# Design review: a minibinder against UPF0102 protein NCTC11190_00252

The surface under review is one face of a helix in the Rikenellaceae protein NCTC11190_00252, a member of the UPF0102 family, together with the loops and strand edges around it. The face mixes small alanines with bulky aromatic side chains and has polar and acidic residues at its rim. An 87-residue minibinder covers it, mainly with its first and second helices.

Target sequence: MTGRIDIGMQGEELAAAYLSAWGWSIAARRWRDGTPHGLKTDIDIVALSPDGVYHFVEVKTRTAAPGPDRRPEAAVTPAKAQRMIRAAERYMAAGKLDGEIAIDLIAVVLDGGSETPVIRYYADVAR

Starting binder sequence: EGVEDLSPKRKKRLWDFLKRLRKEFEDHSDAFDRAMFLFLMQIAKATGDSEKLVRNMEKLSEEKKKSNPHLSEALAKIAKFLKKIFQ

Folding the sequences together gives this model.
């Protein structure tokens, strides 16, 4: 089976561990609304910052960077951002949660020849 | 007991510390990013043993001292903070 699916799951696990190392709490992973409408939306990670803000995190994983990462935040297009905002609103409603939300991106670059991947965090990419 | 088991107050202290450390290393962001990656890996290896986590971080810092001094410094500062927060 292709490493593409395995790489994406590995990147998500690394992103969740990264947030935990920062002191954040992981509220959900691979969240989907349980209704038929929710089957077409998901959130890779729902995390809670120590300030009590819910962050809805897109994780993008690459196997190698051919050059400098030029526009990693562009992985969250305006259309994707709107879908994430709607999914975030459904998450908050389902949990009867109020408060500020944020839409974030974590970029994970896996390098098979390097001992450490590169993890970059981009806050509030849907503003 | 490990990082995941810290109280919300101590998790906030960790977050604030790491934000300050990232700013301190803004001219060496690659070193900071690698230090954070090694930190998360040591959290997994320590399996909730905070003394082991601190020892492993200190050992990594010493190992990198000559080859990557900025990485070594970031690791050492994280280890020192962890030692304080787990007391």
């Amino acid at each position: 089976m292709t490493g593409r699916i395995d790489i994406g799951m590995q990147g998500e696990e690394l992103a969740a561990a990264y947030l935990s190392a920062w002191g954040w709490s992981i509220a959900a992973r691979r969240w989907r609304d349980g209704t038929p409408h929710g089957l077409k939306t998901d959130i890779d990670i729902v995390a809670l910052s120590p300030d009590g803000v819910y962050h809805f995190v897109e994780v993008k994983t690459r196997t190698a960077a051919p050059g400098p990462d030029r526009r990693p935040e562009a992985a969250v297009t305006p259309a994707k951002a709107q879908r994430m905002i709607r999914a975030a609103e459904r998450y908050m409603a389902a949990g009867k949660l109020d408060g500020e939300i944020a839409i974030d991106l974590i970029a994970v670059v896996l390098d098979g020849g390097s001992e450490t991947p590169v993890i970059r965090y981009y806050a509030d990419v849907a503003r | 007991e490990g990082v995941e088991d810290l109280s919300p107050k101590r998790k906030k202290r960790l977050w604030d510390f790491l934000k300050r450390l990232r700013k301190e290393f803004e001219d060496h962001s690659d070193a900071f990013d690698r230090a954070m990656f090694l930190f998360l890996m040591q959290i997994a290896k320590a399996t909730g043993d905070s003394e082991k986590l601190v020892r492993n971080m200190e050992k990594l810092s010493e190992e990198k001292k000559k080859s990557n001094p900025h990485l070594s410094e970031a690791l050492a500062k994280i280890a020192k903070f962890l030692k304080k927060i787990f007391q």

All structures and binding outcomes here are computed predictions, with no laboratory measurement behind them. Each variant is compared with the baseline, meaning the best design so far, which is initially the starting binder.

## Arg34 to Thr

Arg34, on the binder's second helix, hydrogen-bonds to Thr116 in a target loop. Replacing it with threonine brings a large predicted loss. The variant has no reliably modelled position on the target, so its contacts cannot explain the result. One possibility is that threonine, which branches close to the backbone, sits poorly in this helix.

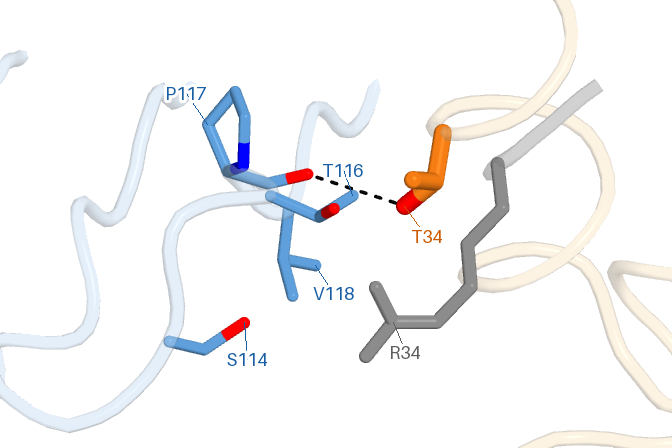
Binder Arg34 (old side chain, gray) to Thr (new side chain, orange), with target Ser114, Thr116, Pro117 and Val118 in blue. Dashes in these pictures mark polar contacts in a single prediction; the text follows the consensus of the predictions, so the two can differ.

## Lys11 to Ile

Lys11, in the binder's first helix, lies against target Gly23. Isoleucine here is expected to hurt badly, and the binding arrangement becomes uncertain. A short, branched hydrocarbon may be a poor substitute for a flexible chain whose charged tip can reach water or nearby polar groups.

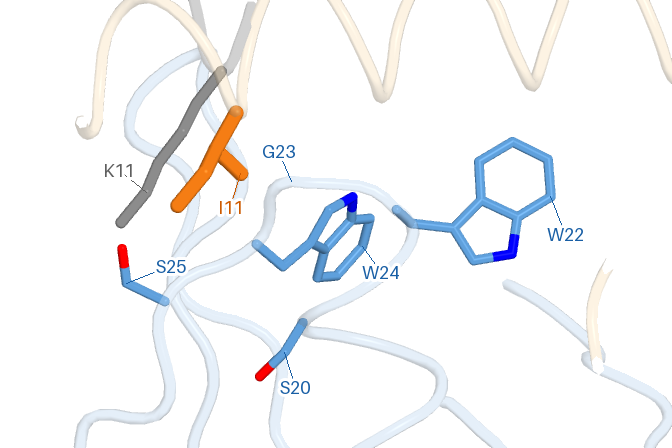
Binder Lys11 to Ile, overlaid on the baseline's pose, near target Ser20, Trp22, Gly23, Trp24 and Ser25.

## Leu18 to Glu

This variant puts glutamate in place of Leu18, a first-helix residue that rests on target Trp22. Predicted affinity decreases sharply. No dependable complex emerges, but a likely cost is partly burying a negative charge against the aromatic ring, where it would have to shed water.

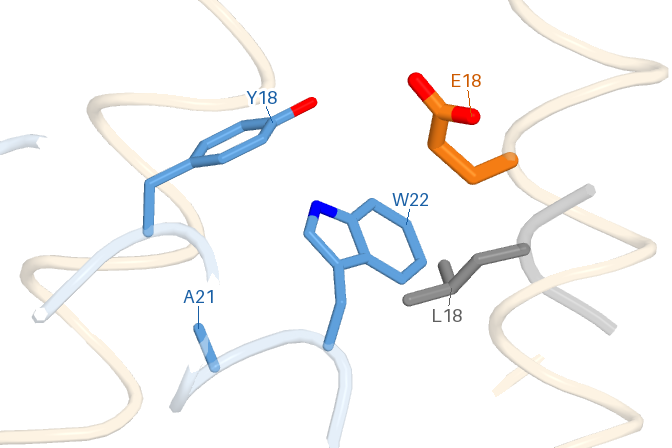
Binder Leu18 to Glu beside target Tyr18, Ala21 and Trp22.

## Leu14 to Lys

Binder Leu14, one helical turn earlier, also touches target Trp22. With lysine in its place, the design underperforms by a wide margin in silico. Its placement is too uncertain to read contacts from, though the added charge plausibly disturbs the nonpolar cluster around that tryptophan.

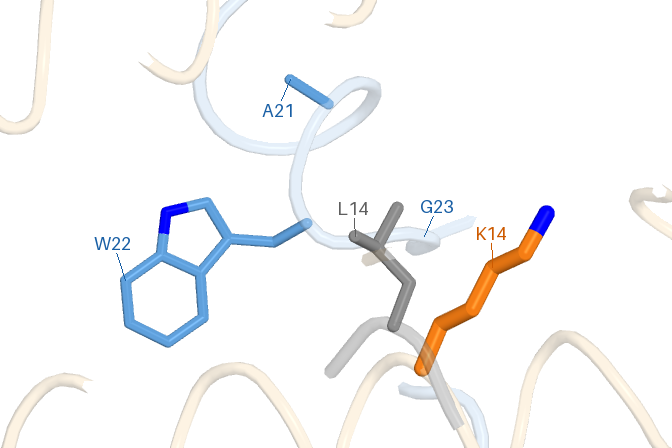
Binder Leu14 to Lys beside target Ala21, Trp22 and Gly23.

## Lys11 to Trp

Tryptophan replaces binder Lys11, the residue lying over target Gly23. The result is a large predicted loss, with no trustworthy model of the complex. Isoleucine and tryptophan differ greatly in shape yet fare alike, which suggests that lysine's charge or flexibility matters here.

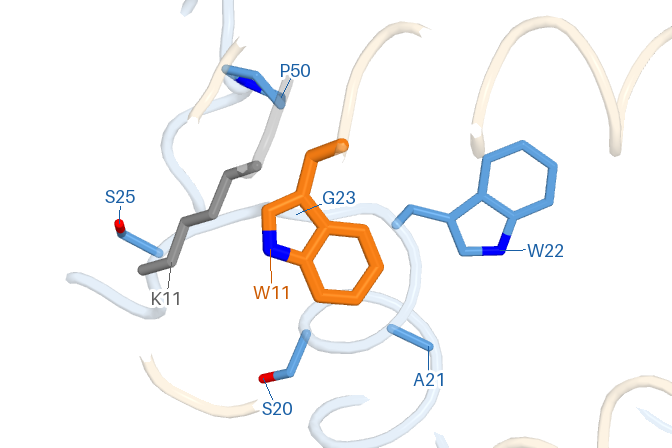
Binder Lys11 to Trp, with target residues including Trp22, Gly23, Ser25 and Pro50.

## Arg34 to Glu

Glutamate reverses the charge of binder Arg34, the hydrogen-bond partner of target Thr116. Predicted affinity increases, and this variant becomes the baseline.

Glu34 makes no persistent contact with the target in this model, so direct contacts do not explain the gain. Arginine's hydrogen bond appears dispensable, which makes its removal an unlikely reason for the threonine result. Glutamate suits a helix better than threonine does, and it may offer a better local charge balance than arginine.

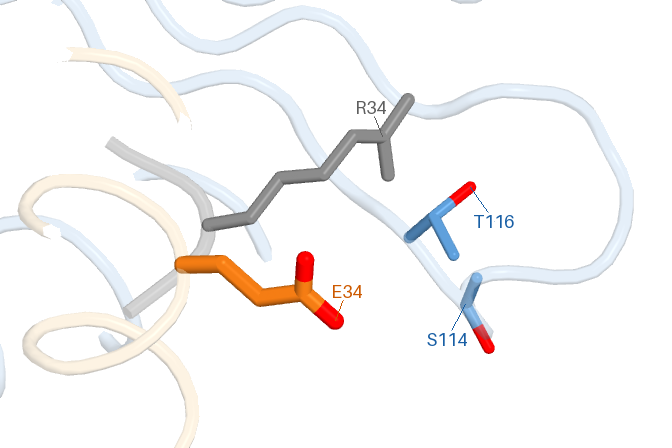
Binder Arg34 to Glu near target Ser114 and Thr116.

## Ala44 to Ile

Ala44, farther along the binder's second helix, has no lasting contact with the target. Enlarging it to isoleucine is expected to help, and the mutation joins Glu34 in the baseline.

Ile44 reaches Ala17 on the target helix, while binder Trp15 loses its contact with target Ser49. The larger side chain probably covers nonpolar surface that alanine is too short to reach, extending the interface along the helix.

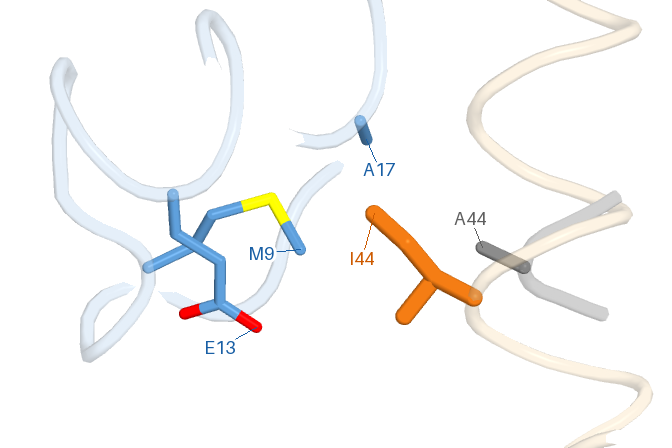
Binder Ala44 to Ile with target Met9, Glu13 and Ala17.

## Leu40 to Ala

Leu40, on the binder's second helix, sits against target Ala17 and Tyr18. Trimmed to alanine, it gives a design that outperforms the baseline in silico, so Ala40 is carried forward with Glu34 and Ile44.

Ala40 keeps the same partners, and the new contacts appear on either side of it. Binder Phe37 now meets target Ile119, and binder Ile44 extends to target Glu13 and Leu14. This suggests that leucine acts as a spacer, and that a smaller residue lets its neighbors settle against the target.

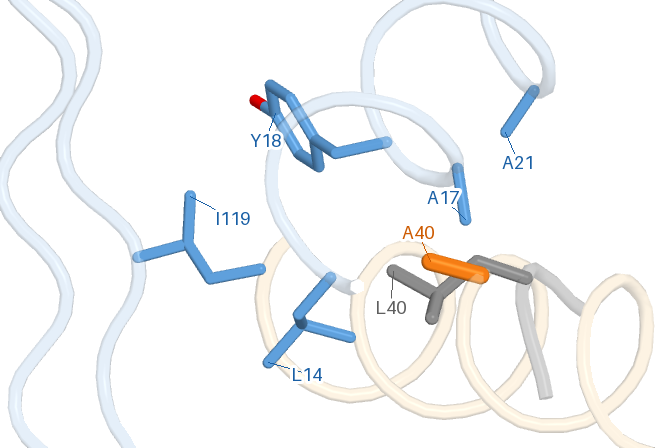
Binder Leu40 to Ala with target Leu14, Ala17, Tyr18, Ala21 and Ile119.

## Leu18 to Gly

Glycine removes the side chain with which binder Leu18 leans on target Trp22. Predicted affinity is about the same, and the baseline keeps leucine.

Gly18 only grazes the tryptophan, while binder Val3 picks up target Ser20 and binder Leu14 picks up target Ala21, perhaps in compensation. The earlier glutamate penalty thus seems to reflect added charge more than lost packing, although the two variants come from different baselines.

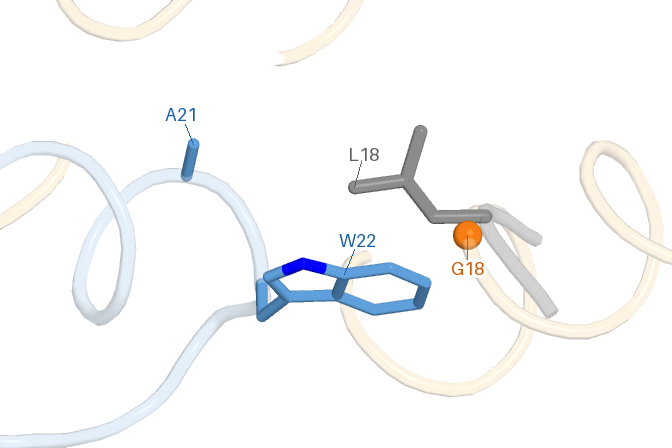
Binder Leu18 to Gly next to target Ala21 and Trp22.

## Lys12 to Gly

Lys12, in the binder's first helix, touches Pro50 in a target loop. Its starting salt bridge to target Asp51 is absent from the current baseline. Mutation to glycine is neutral in silico and is not retained. Little contact with the proline remains, suggesting that this interaction contributes little.

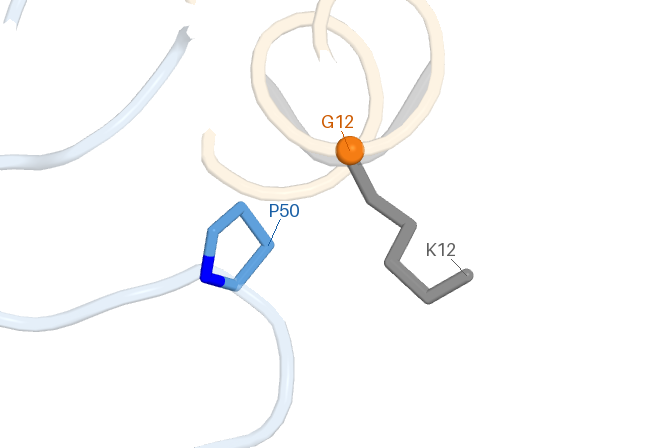
Binder Lys12 to Gly next to target Pro50.

## Glu4 to Gly

Glu4, in the loop near the binder's amino terminus, hydrogen-bonds to target Ser20. Glycine here brings neither a predicted gain nor a loss, and the baseline stands. Gly4 has no stable partner on the target. A peripheral hydrogen bond may be worth little when water can readily replace it.

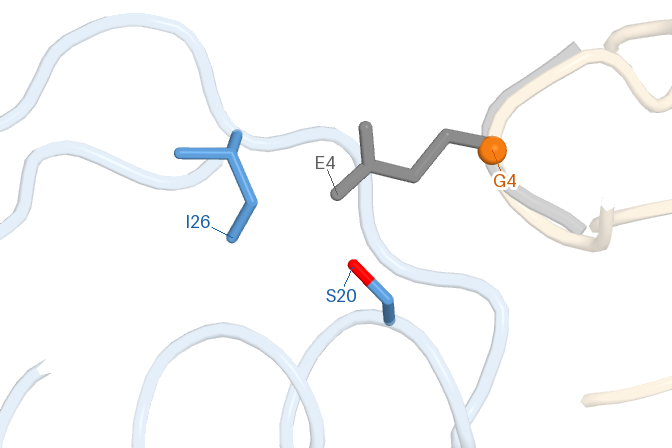
Binder Glu4 to Gly with target Ser20 and Ile26.

## Met41 to Trp

Met41, on the binder's second helix, only brushes target Leu14. Substituting tryptophan leaves predicted affinity essentially level, so methionine stays. Trp41 lies against target Leu14 and Pro117, but binder Phe37 loses its own contact with that proline. The two aromatic residues may simply be trading the same surface.

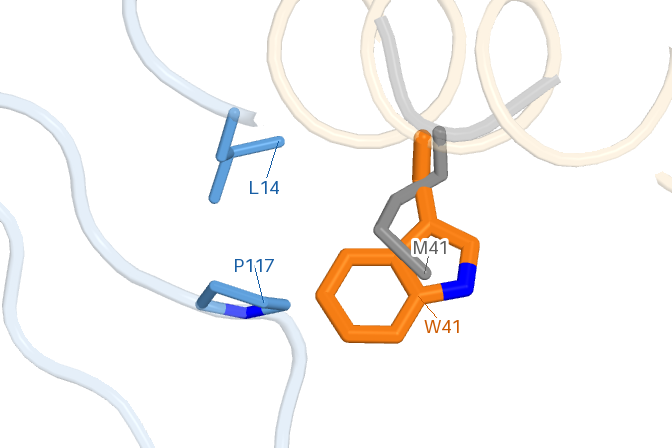
Binder Met41 to Trp with target Leu14 and Pro117.

## Leu14 to Trp

In the current baseline, binder Leu14 contacts target Trp22 and Gly23. The tryptophan variant performs comparably in silico and is not adopted.

Trp14 hydrogen-bonds to the backbone of target Ala21. Elsewhere, binder Leu38 gains contact with target Thr116, and binder Phe37 parts from target Pro117. These exchanges seem to cancel out.

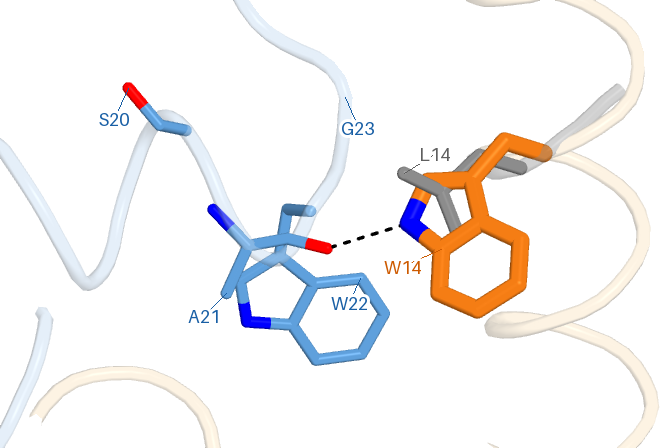
Binder Leu14 to Trp near target Ser20, Ala21, Trp22 and Gly23.

## Trp15 to Val

From the binder's first helix, Trp15 spans target Trp22, Trp24, Ser49, Pro50 and Asp51. Changing it to valine gives a predicted loss, and tryptophan is kept.

Val15 reaches only target Trp22. Its neighbors also let go: binder Lys12 loses target Pro50, and binder Leu14 loses target Trp22 and Gly23. The broad indole ring probably bridges the target's tryptophans and the adjacent loop, holding this stretch of helix in place as valine cannot.

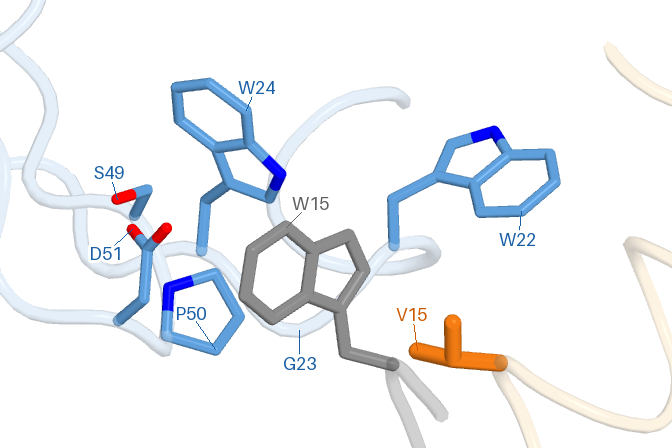
Binder Trp15 to Val with target Trp22, Gly23, Trp24, Ser49, Pro50 and Asp51.

## Lys12 to Tyr

Tyrosine takes the place of binder Lys12, which rests against target Pro50. No appreciable change in binding is predicted, and lysine remains. Tyr12 preserves the proline contact, while binder Trp15 loses touch with target Trp24. Aromatic rings often stack well on proline, but this position seems fairly indifferent to its side chain, given that glycine is also tolerated.

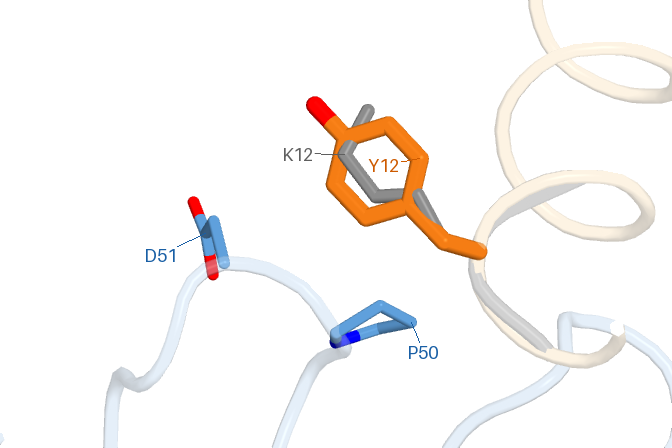
Binder Lys12 to Tyr beside target Pro50 and Asp51.

## Leu14 to Met

Binder Leu14, in contact with target Trp22 and Gly23, becomes methionine. Predicted affinity holds steady, leaving the baseline unchanged. Met14 skims the target from Ser20 through Gly23. The position appears to accept varied hydrophobic shapes, which points to charge as lysine's problem in the starting design.

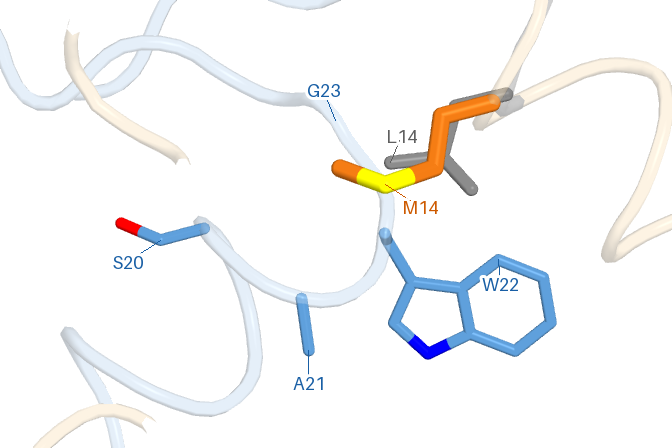
Binder Leu14 to Met alongside target Ser20, Ala21, Trp22 and Gly23.

## Arg22 to Gln

Arg22, on the binder's first helix, lies against target Trp22. Glutamine is expected to make little difference and is not carried forward. Gln22 maintains the contact, so a long polar side chain seems sufficient here even without a positive charge.

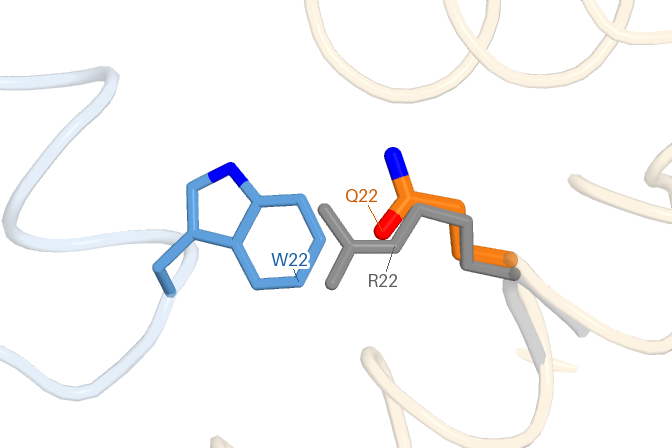
Binder Arg22 to Gln beside target Trp22.

## Lys11 to Arg

Binder Lys11 now hydrogen-bonds to target Ser25 as well as covering Gly23. With arginine there, the design roughly matches the baseline in silico, and lysine is retained.

Arg11 contacts target Gly23 and Ser25 and hydrogen-bonds to the backbone of target Trp24, while binder Val3 gains contact with target Ser20. Unlike isoleucine and tryptophan, arginine preserves a flexible, positively charged hydrogen-bond donor. That may explain its tolerance, though the baseline also differs.

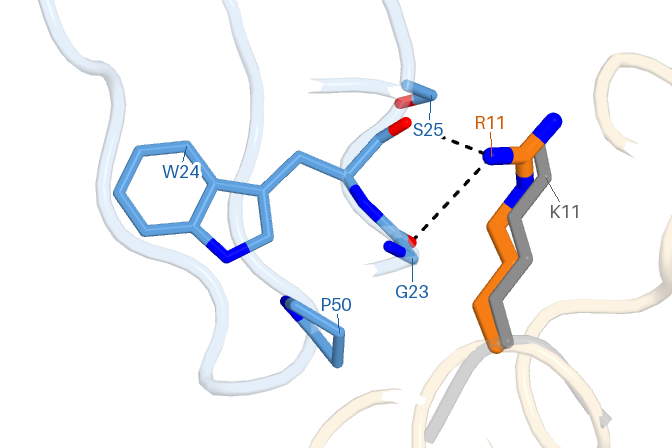
Binder Lys11 to Arg with target Gly23, Trp24, Ser25 and Pro50.

## Leu18 to Ile

This mutation swaps binder Leu18, which touches target Trp22, for its isomer isoleucine. Predicted affinity scarcely moves, and the baseline stays as it is. Ile18 still meets the tryptophan, and contacts appear between binder Val3 and target Ser20 and between binder Met36 and target Tyr18. As with glycine, the exact shape of an uncharged residue seems to matter little here.

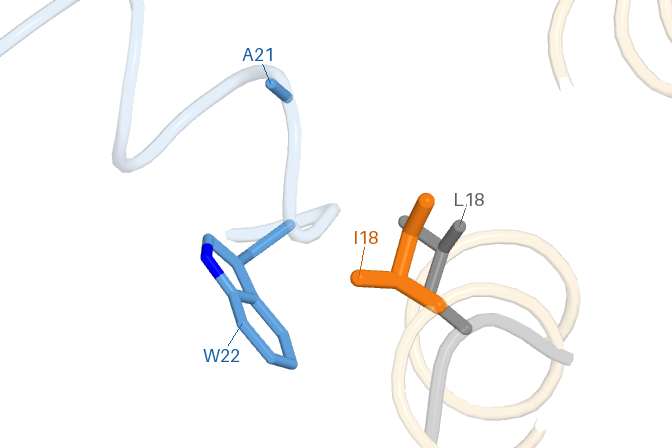
Binder Leu18 to Ile near target Ala21 and Trp22.

## Arg34 to Glu, Leu40 to Ala and Ala44 to Ile together

The best design overall carries these three mutations, all on the second helix. It shows a large predicted gain over the starting binder, and its interface is modelled with confidence.

Final binder sequence: EGVEDLSPKRKKRLWDFLKRLRKEFEDHSDAFDEAMFLFAMQIIKATGDSEKLVRNMEKLSEEKKKSNPHLSEALAKIAKFLKKIFQ

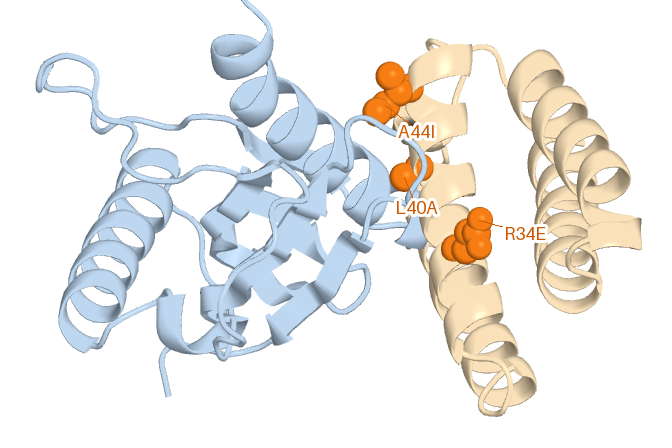
The whole final complex, with the target in pale blue, the binder in pale orange and the side chains that differ from the start as orange spheres.

## What this target wants from a binder

On the binder's first helix, the predictions favor a large aromatic residue at position 15, where tryptophan spans target Trp22, Trp24 and the stretch around Pro50. Valine there is expected to weaken binding. Position 11 suits lysine or arginine, which can hydrogen-bond to the target just beyond Gly23. Position 14 accepts several hydrophobic side chains, and position 18 accepts leucine, isoleucine or even glycine. The substitutions to avoid, judging from the starting design, are isoleucine or tryptophan at 11 and the charged residues lysine at 14 and glutamate at 18.

On the second helix, the predictions favor a close, nonpolar fit to the target helix. That means a small residue at binder position 40, opposite target Ala17 and Tyr18, and a larger hydrophobic one at 44, although the benefit of Ala40 is seen only with Ile44 already present. Binder Phe32, Met36, Phe37, Phe39 and Ile43 complete this face, but their individual contributions are untested. At position 34, glutamate is preferred to arginine and lies against target Thr116 in the final model, while threonine is best avoided.

Binder positions 4, 12, 22 and 41 tolerate the substitutions tried, and extra aromatic bulk at 12, 14 or 41 brings no predicted benefit. The predictions favor keeping Trp15 and its nonpolar neighbors around target Trp22, with second-helix side chains sized to fit snugly along the target helix.